# Fitting a small helical binder against a β-sheet

How do you get a helix to hold on to a β-sheet? The strands have spent much of their backbone hydrogen bonding on each other, so side chains must do most of the work, and any polar group they bury needs a replacement for the water it loses.

Our target was a pyridoxamine 5'-phosphate oxidase N-terminal domain-containing protein from Bacillales, and the site consisted of strands and neighbouring loops. The structures and binding effects that follow are all model predictions, not experimental findings.

The target sequence: MTDKQALEKKIIAVLEDNPYCSFGTVEGNQPKVRYMALFHDGLQLHLATSRKTHKVEELQSNPHVFLLAGYDGKWGREVLSIEGTAAVTSDDSLREKVWSKELKRWFSGPDDPDYVILDITPQRIELTSPDMDVQVWER

The starting 91-residue minibinder: SSRSRDERILRILREAYRALRAVQREEDDDDFGFDFDFKGLSVEEIAQKLFVEFEVAAKVLSSAGIKDSASALAYVFRRNRDEVFDILASQ

Here is the predicted structure of the unmutated complex.
């Protein structure tokens, strides 16, 4: 197992332990930050949202995103800082995979035409350990 | 005292909040990621929420190539965080 593959396993374990993230987008050259449920398949990340939001409109022309998972303002846990790009998708299998009953507040079901997935490809991930050591993963 | 310490920290955090909102447009339908009602939160929890928002905002601007705004936010973040940590460390 390469050093990169070992780091990927550590990152995946941290993702499994942190079901939420702070999610950053750029909308009209302004930063927007939201707290969102975070899903993953290996290092590929998925967020549920509505196609009607401004973030979906803006991601078509500015796909850069940043995610922070594990940070709670104090050290003592591993933190992921994730730079990446997002594509908006209506893929049936991704929508079914991410779907949960909590989403019924906003959507009629996994087939709701407004329900979309942000399919996020990481470009660079920093894993910060509790002792402040930083390991860098790059695509 | 603990109350006096908290009042000093809250003043710093209020200034940081104003600086953060100065670079963000008003939301029309998607709401802020940050709740400006601090009811029931400790000063540490309020600081955590603000510093996370600063970090994510500066980083996404930087990755999008908007360097002047990213640098301005990073500067405000570091200054306010360091001042808050100095007050906490003085206990």
């Amino acid at each position: 197992m390469t050093d990169k593959q070992a780091l990927e396993k550590k990152i995946i374990a941290v993702l499994e332990d942190n079901p939420y993230c702070s999610f950053g987008t750029v909308e009209g050259n302004q930063p927007k930050v939201r707290y969102m449920a975070l899903f993953h398949d290996g290092l590929q990340l998925h967020l549920a949202t509505s196609r009607k939001t401004h973030k979906v409109e803006e991601l078509q022309s500015n796909p850069h995103v940043f995610l922070l998972a594990g940070y709670d303002g104090k050290w003592g846990r591993e933190v992921l800082s994730i730079e990446g790009t997002a594509a908006v998708t209506s893929d049936d299998s991704l929508r079914e995979k991410v779907w949960s009953k909590e989403l019924k507040r906003w959507f009629s079901g996994p087939d709701d035409p407004d329900y979309v997935i942000l399919d996020i490809t990481p470009q660079r991930i920093e894993l910060t350990s509790p002792d402040m050591d930083v390991q860098v993963w790059e695509r | 005292s603990s109350r006096s310490r908290d009042e000093r920290i809250l003043r710093i955090l209020r200034e940081a909040y104003r600086a953060l909102r100065a670079v963000q447009r008003e939301e029309d339908d998607d709401d802020f990621g940050f709740d400006f009602d601090f009811k029931g939160l400790s000063v540490e929890e309020i600081a955590q929420k603000l510093f996370v928002e600063f970090e994510v905002a500066a980083k996404v601007l930087s990755s999008a190539g908007i360097k002047d705004s990213a640098s301005a936010l990073a500067y405000v973040f570091r200054r306010n965080r360091d001042e808050v940590f100095d007050i906490l460390a003085s206990q």

Each mutant was built on the current lead and compared with it. Changed residues always belong to the binder, and the partners they touch belong to the target.

## 1. V52H and V56R

We began on the binder's helix 3, where Val52 lay against the target's Leu68 and Tyr71, and Val56 against Val33, Phe66 and Leu68. Predicted binding went steeply downward, and we kept the starting design.

The model could not place this mutant reliably. Larger, polar side chains probably suited that greasy patch poorly, although we could not separate their effects.

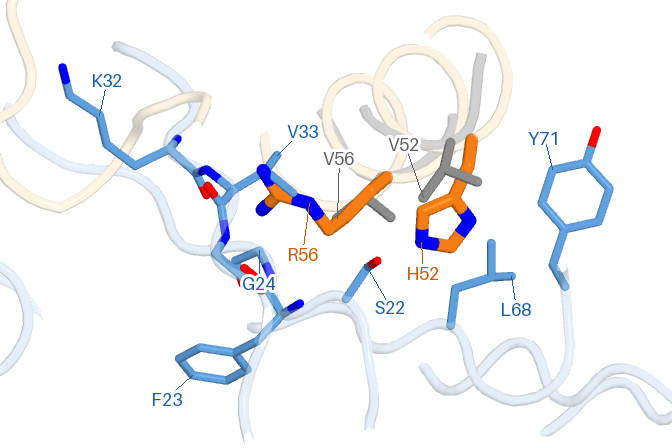
V52H and V56R overlaid on the earlier pose near target Val33, Leu68 and Tyr71, with old side chains gray, new ones orange and target residues blue. In every panel, a dashed line is a polar contact in that particular model; a bond that most other predictions lack is treated as absent in the text.

## 2. V60A

Val60, a turn further along, nestled among the target's Gly24, Thr25, Val26, Val65 and Phe66. In the model, trimming it to alanine seemed to hurt binding, so valine stayed.

No dependable pose emerged. Alanine is nonpolar too, so the likely problem was unfilled space.

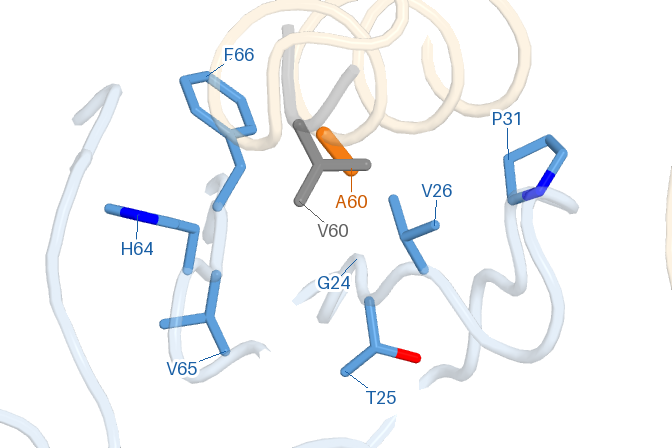
V60A with target Gly24, Thr25, Val26, Val65 and Phe66.

## 3. E26F and A57I

Glu26, in a binder loop, only grazed the target's Lys32, while Ala57 on helix 3 rested on Pro31. With both changes in place, the binder was predicted to bind far worse, and we dropped them.

Its position was uncertain. Isoleucine may have been too bulky beside the proline, but removing a negative charge near the lysine could also have mattered.

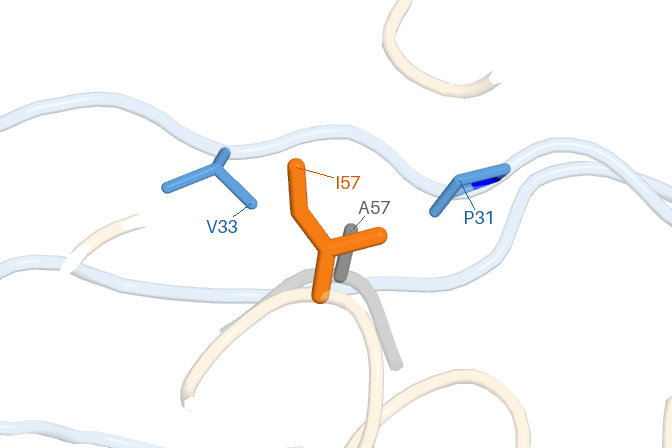
A57I beside target Pro31 and Val33.

## 4. Q24F, D29E, F32M and V52A

Gln24 on helix 1 hydrogen-bonded with the target's Gln30 and Pro31, and Val52 touched Leu68 and Tyr71. Loop residue Asp29 and helix 2's Phe32 had no lasting partners. Predicted binding moved in neither direction, and the current lead stood.

Phe24 now leaned on Pro31, Lys32 and Val33, and Met32 reached Thr49, Ser50, Trp106 and Phe107. Glu29 stayed free, Ala52 kept only Tyr71, and the binder's Ser63 lost its hydrogen bond. Gains and losses may have cancelled.

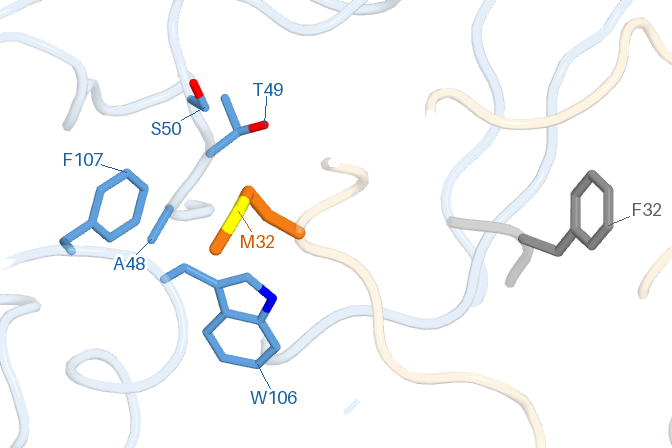
F32M near target Thr49, Ser50, Trp106 and Phe107, with the old binder overlaid on the new pose.

## 5. D30E, A64L, I66L and L73E

Loop residues Asp30 and Ile66 touched the target's Thr53 and Asn29, respectively. Ala64 on helix 3 met His64, and Leu73 on helix 4 brushed Pro31. This set seemed to hurt modelled binding badly and was discarded.

We had no trustworthy pose to inspect. Leu64 might have crowded the interface, or Glu73 might have unsettled the binder's fold.

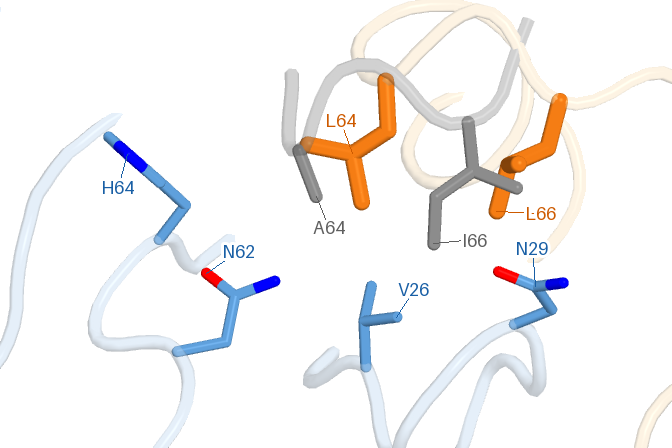
A64L and I66L near target Val26, Asn29, Asn62 and His64.

## 6. E27K and K59P

Glu27, in a loop, had no regular partner, whereas Lys59 on helix 3 lay along the target's Phe66. Carrying both changes, the binder was expected to bind much worse, so neither was kept.

The model settled on no convincing arrangement. Proline was the natural suspect, since it lacks the amide hydrogen a helix needs, but it was never tested alone.

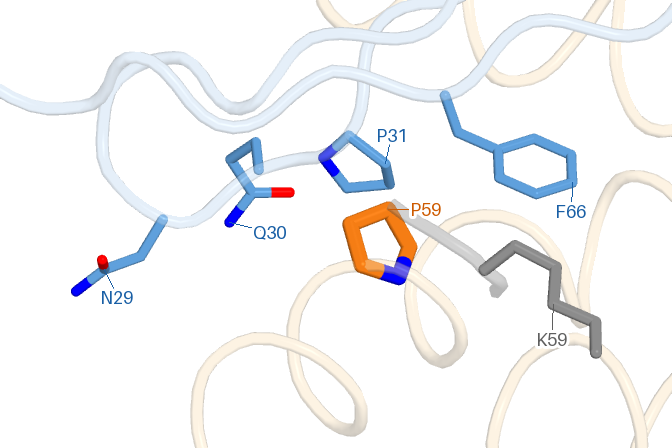
K59P overlaid on the earlier pose, with target Asn29, Gln30, Pro31 and Phe66.

## 7. S63I

Ser63, late in helix 3, made a hydrogen bond involving backbone with the target's His64. With isoleucine, predicted binding went upward, and this mutant became the current lead.

Ile63 spread across His64, Phe66 and Glu83. Covering that surface with hydrocarbon was apparently worth more than the serine's polar contact.

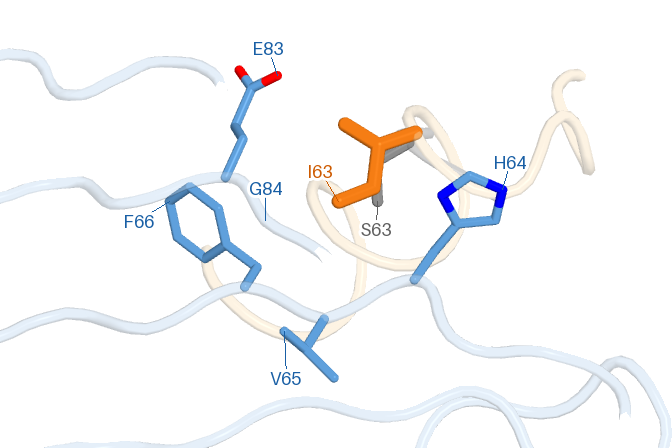
S63I with target His64, Phe66 and Glu83.

## 8. G33F, V56Y and K59I

Gly33 on helix 2 skimmed the target's Tyr35, Val56 sat among Val33, Phe66 and Leu68, and Lys59 touched Phe66. Together the changes seemed very damaging to computed binding, and we left them behind.

There was no reliable pose. Tyrosine, like arginine earlier, may have been too large for position 56, though both arrived with other changes.

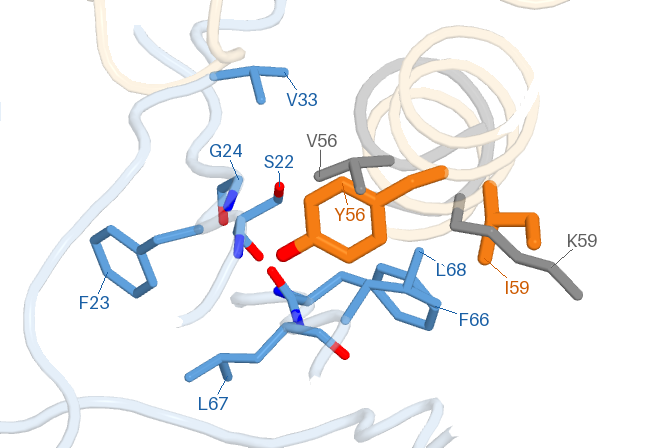
V56Y and K59I overlaid on the earlier pose near target Val33, Phe66 and Leu68.

## 9. Q24E and E53F

In the current lead, Gln24 only lightly touched the target's Pro31, Lys32 and Val33, while Glu53 on helix 3 rested against Val33. With this pair, the binder was predicted to bind worse, and the lead held.

Glu24 had no stable contact, and Phe53 found nothing beyond Val33. The binder's Arg25 lost its hydrogen bond to Lys32, and its Gln48 and Ala64 slipped off Tyr71 and Val26. The interface may have loosened more broadly.

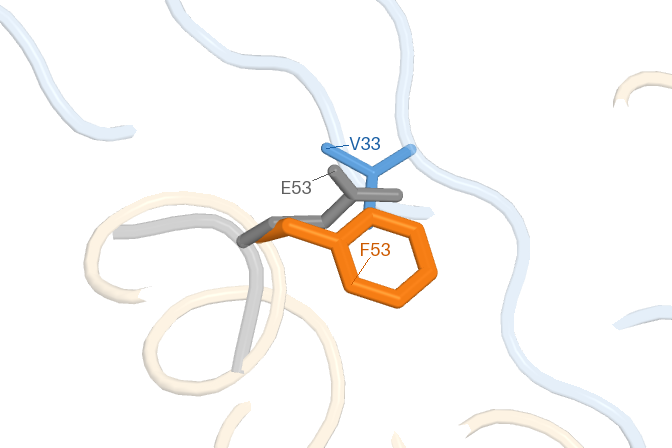
E53F beside target Val33.

## 10. K49R and E55Y

Both positions lay on helix 3. Lys49 had no consistent partner, and Glu55 just reached the target's Leu68 and Ser81. The direction of predicted binding was upward, and both changes entered the current lead.

Arg49 stayed unengaged, but Tyr55 settled onto Phe66 and Leu68. The binder's Lys59 gained a salt bridge to Glu83, while its Arg25 lost the hydrogen bond to Lys32. An aromatic ring plausibly suited this nonpolar edge better than a carboxylate, though tyrosine's contribution was not isolated.

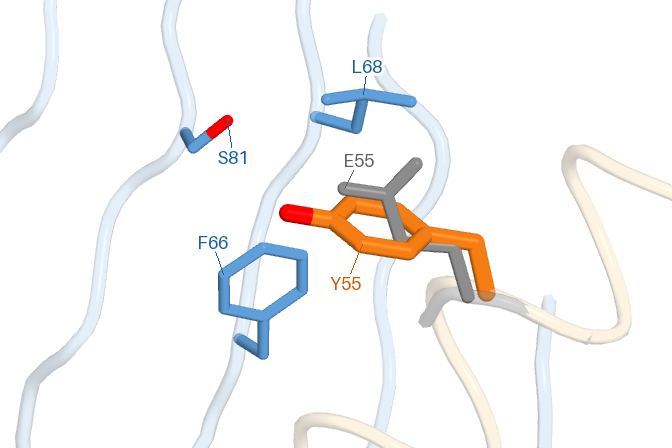
E55Y with target Phe66, Leu68 and Ser81.

## 11. D31S, F32R, L61I and I63L

Loop residue Asp31 formed a salt bridge with the target's Arg34, despite lying near its like-charged Glu27. Phe32 by now touched Ala48, Thr49, Trp106 and Phe107 and hydrogen-bonded to Lys55. On helix 3, Leu61 met Val26 and Pro31, and Ile63 covered His64, Phe66 and Glu83. The combination seemed to hurt predicted binding severely and was rejected.

Leu63 preserved its contacts, but Ser31 lost the salt bridge, Arg32 kept only Trp106, and Ile61 only Pro31. The binder's Val60 also left Phe66. These losses probably added up.

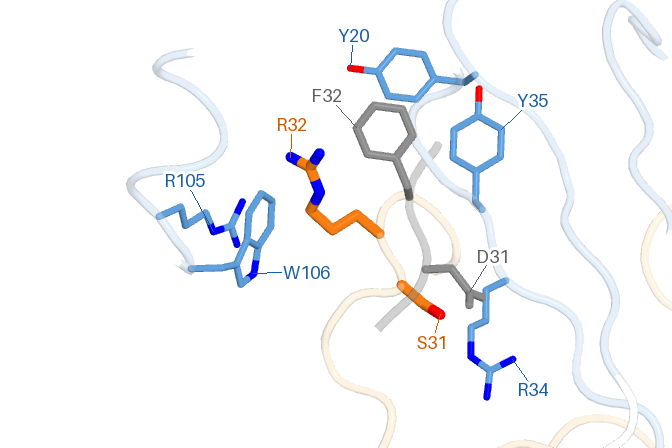
F32R and D31S near target Arg34, Tyr35 and Trp106, with the old binder overlaid on the new pose.

## 12. F32E, Y55R, L61F and I66R

Phe32 occupied the patch around the target's Trp106 and Phe107, and Tyr55 covered Phe66 and Leu68. Leu61 touched Val26 and Pro31, and Ile66 touched Asn29. With these changes, the binder was expected to bind far worse, so none survived.

The model could not position it with confidence. Putting charges where hydrophobic side chains had made contact was a likely cause, as was the extra bulk at position 61.

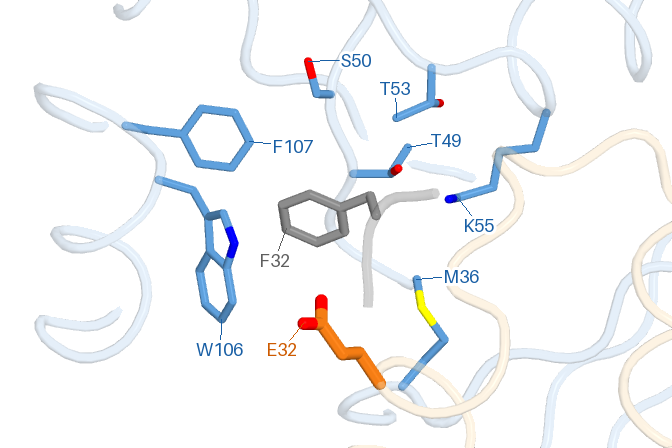
F32E overlaid on the earlier pose near target Thr49, Lys55, Trp106 and Phe107.

## 13. I63L

Here Ile63, lying over the target's His64, Phe66 and Glu83, was changed alone. Predicted binding showed no clear direction, and isoleucine remained.

Leucine reached the same partners, although the binder's Ala64 lost touch with His64. The position seemed to accept either branching pattern.

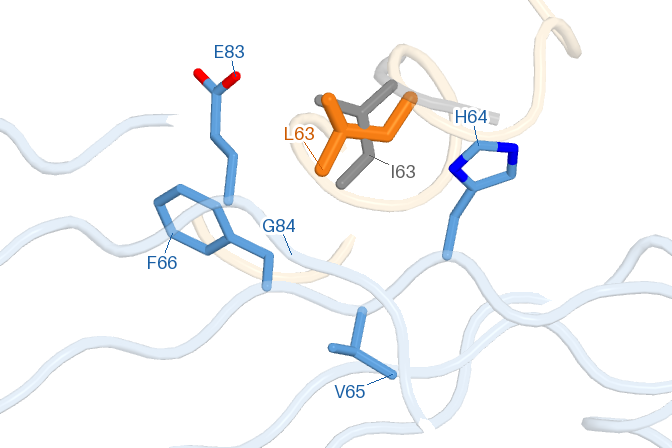
I63L with target His64, Phe66 and Glu83.

## 14. S69K

Ser69 on helix 4 made no persistent contact with the target. Lysine there seemed not to matter for computed binding, and the current lead was unchanged.

Lys69 did hydrogen-bond to the backbone of the target's Asn29. Such a bond may do little more than replace one with water.

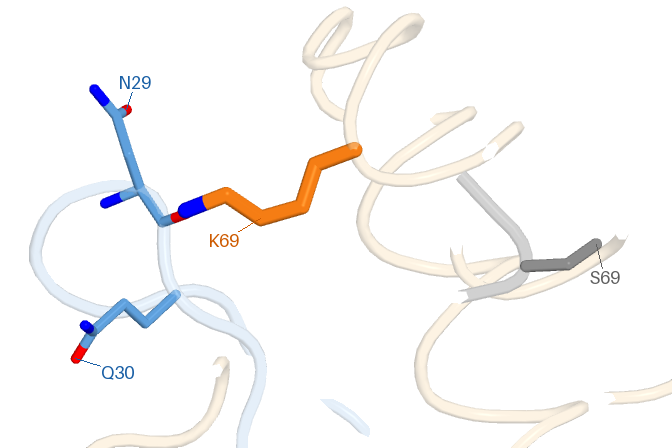
S69K near target Asn29 and Gln30, with the old binder overlaid on the new pose.

## 15. R25G, Q48A, I63L and S69K

Loop residue Arg25, like Ser69, had no steady partner. Gln48 on helix 3 touched the target's Gly73, and Ile63 lay over His64, Phe66 and Glu83. With all these changes, the binder was predicted to bind better, giving us a new lead.

Gly25 grazed Gln30 and Lys32, Ala48 added Tyr71, and the binder's Gln24 gained a backbone hydrogen bond with Lys32. Leu63 and Lys69 behaved as before, and Ala64 again left His64. Since I63L and S69K were each neutral alone, the smaller residues at 25 and 48 may have allowed a closer fit, or the changes may have cooperated.

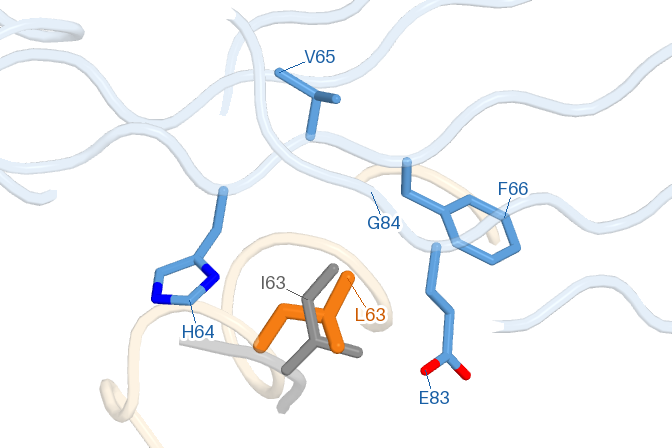
I63L with target His64, Val65, Phe66 and Glu83.

## 16. V23A, I66L and R79V

Val23 on helix 1 rested on the target's Pro31, Ile66 touched Asn29, and Arg79 on helix 4 had no lasting partner. The changes seemed to help modelled binding, and all were adopted.

Ala23 only brushed Gln30 and Pro31, Leu66 kept Asn29, and Val79 stayed unengaged. The binder's Phe32 even lost Ala48, Thr49 and Trp106. These contacts did not explain the gain.

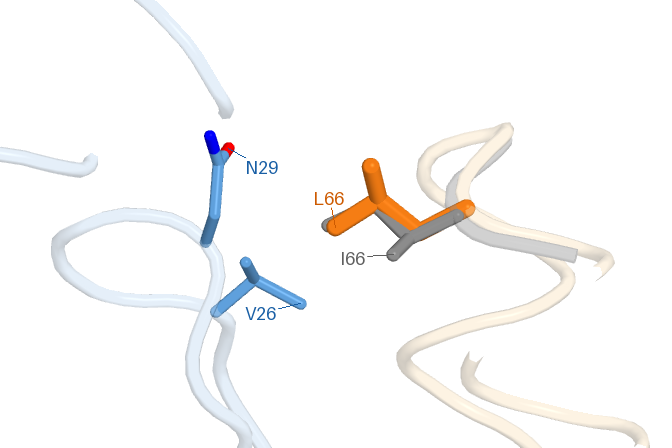
I66L beside target Val26 and Asn29.

## What this target wants from a binder

That last mutant was the best overall, with a confidently modelled interface and far better predicted binding than the start. It carried V23A, R25G, Q48A, K49R, E55Y, S63L, I66L, S69K and R79V.

The final sequence: SSRSRDERILRILREAYRALRAAQGEEDDDDFGFDFDFKGLSVEEIAARLFVEFYVAAKVLSLAGLKDKASALAYVFRVNRDEVFDILASQ

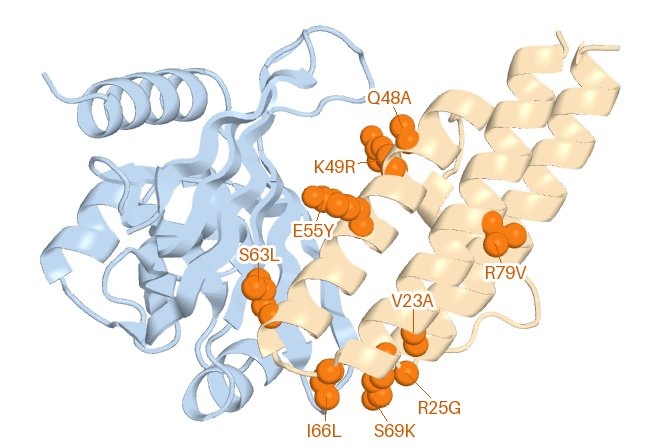
The final complex, with the target pale blue, the binder pale orange and side chains that differ from the start as orange spheres.

The predictions favored a hydrophobic face on the binder's helix 3, laid across the target's Val26, Pro31, Val33, Phe66 and Leu68. At its centre they favored valine at binder positions 52, 56 and 60, with small Ala57 and larger Leu61 against the target's proline. At the edges they favored more coverage: isoleucine or leucine at 63 and, less certainly, tyrosine at 55.

Polar contacts framed that face. The binder's Lys59 paired with the target's Glu83, its Glu26 with Lys32, and its Gln24 hydrogen-bonded with Pro31 and Lys32, although adding a hydrogen bond did not guarantee a predicted gain.

The predictions argued against shrinking Val60. More tentatively, because the changes came in groups, they argued against bulky or charged residues at the centre of the face and against proline within helix 3.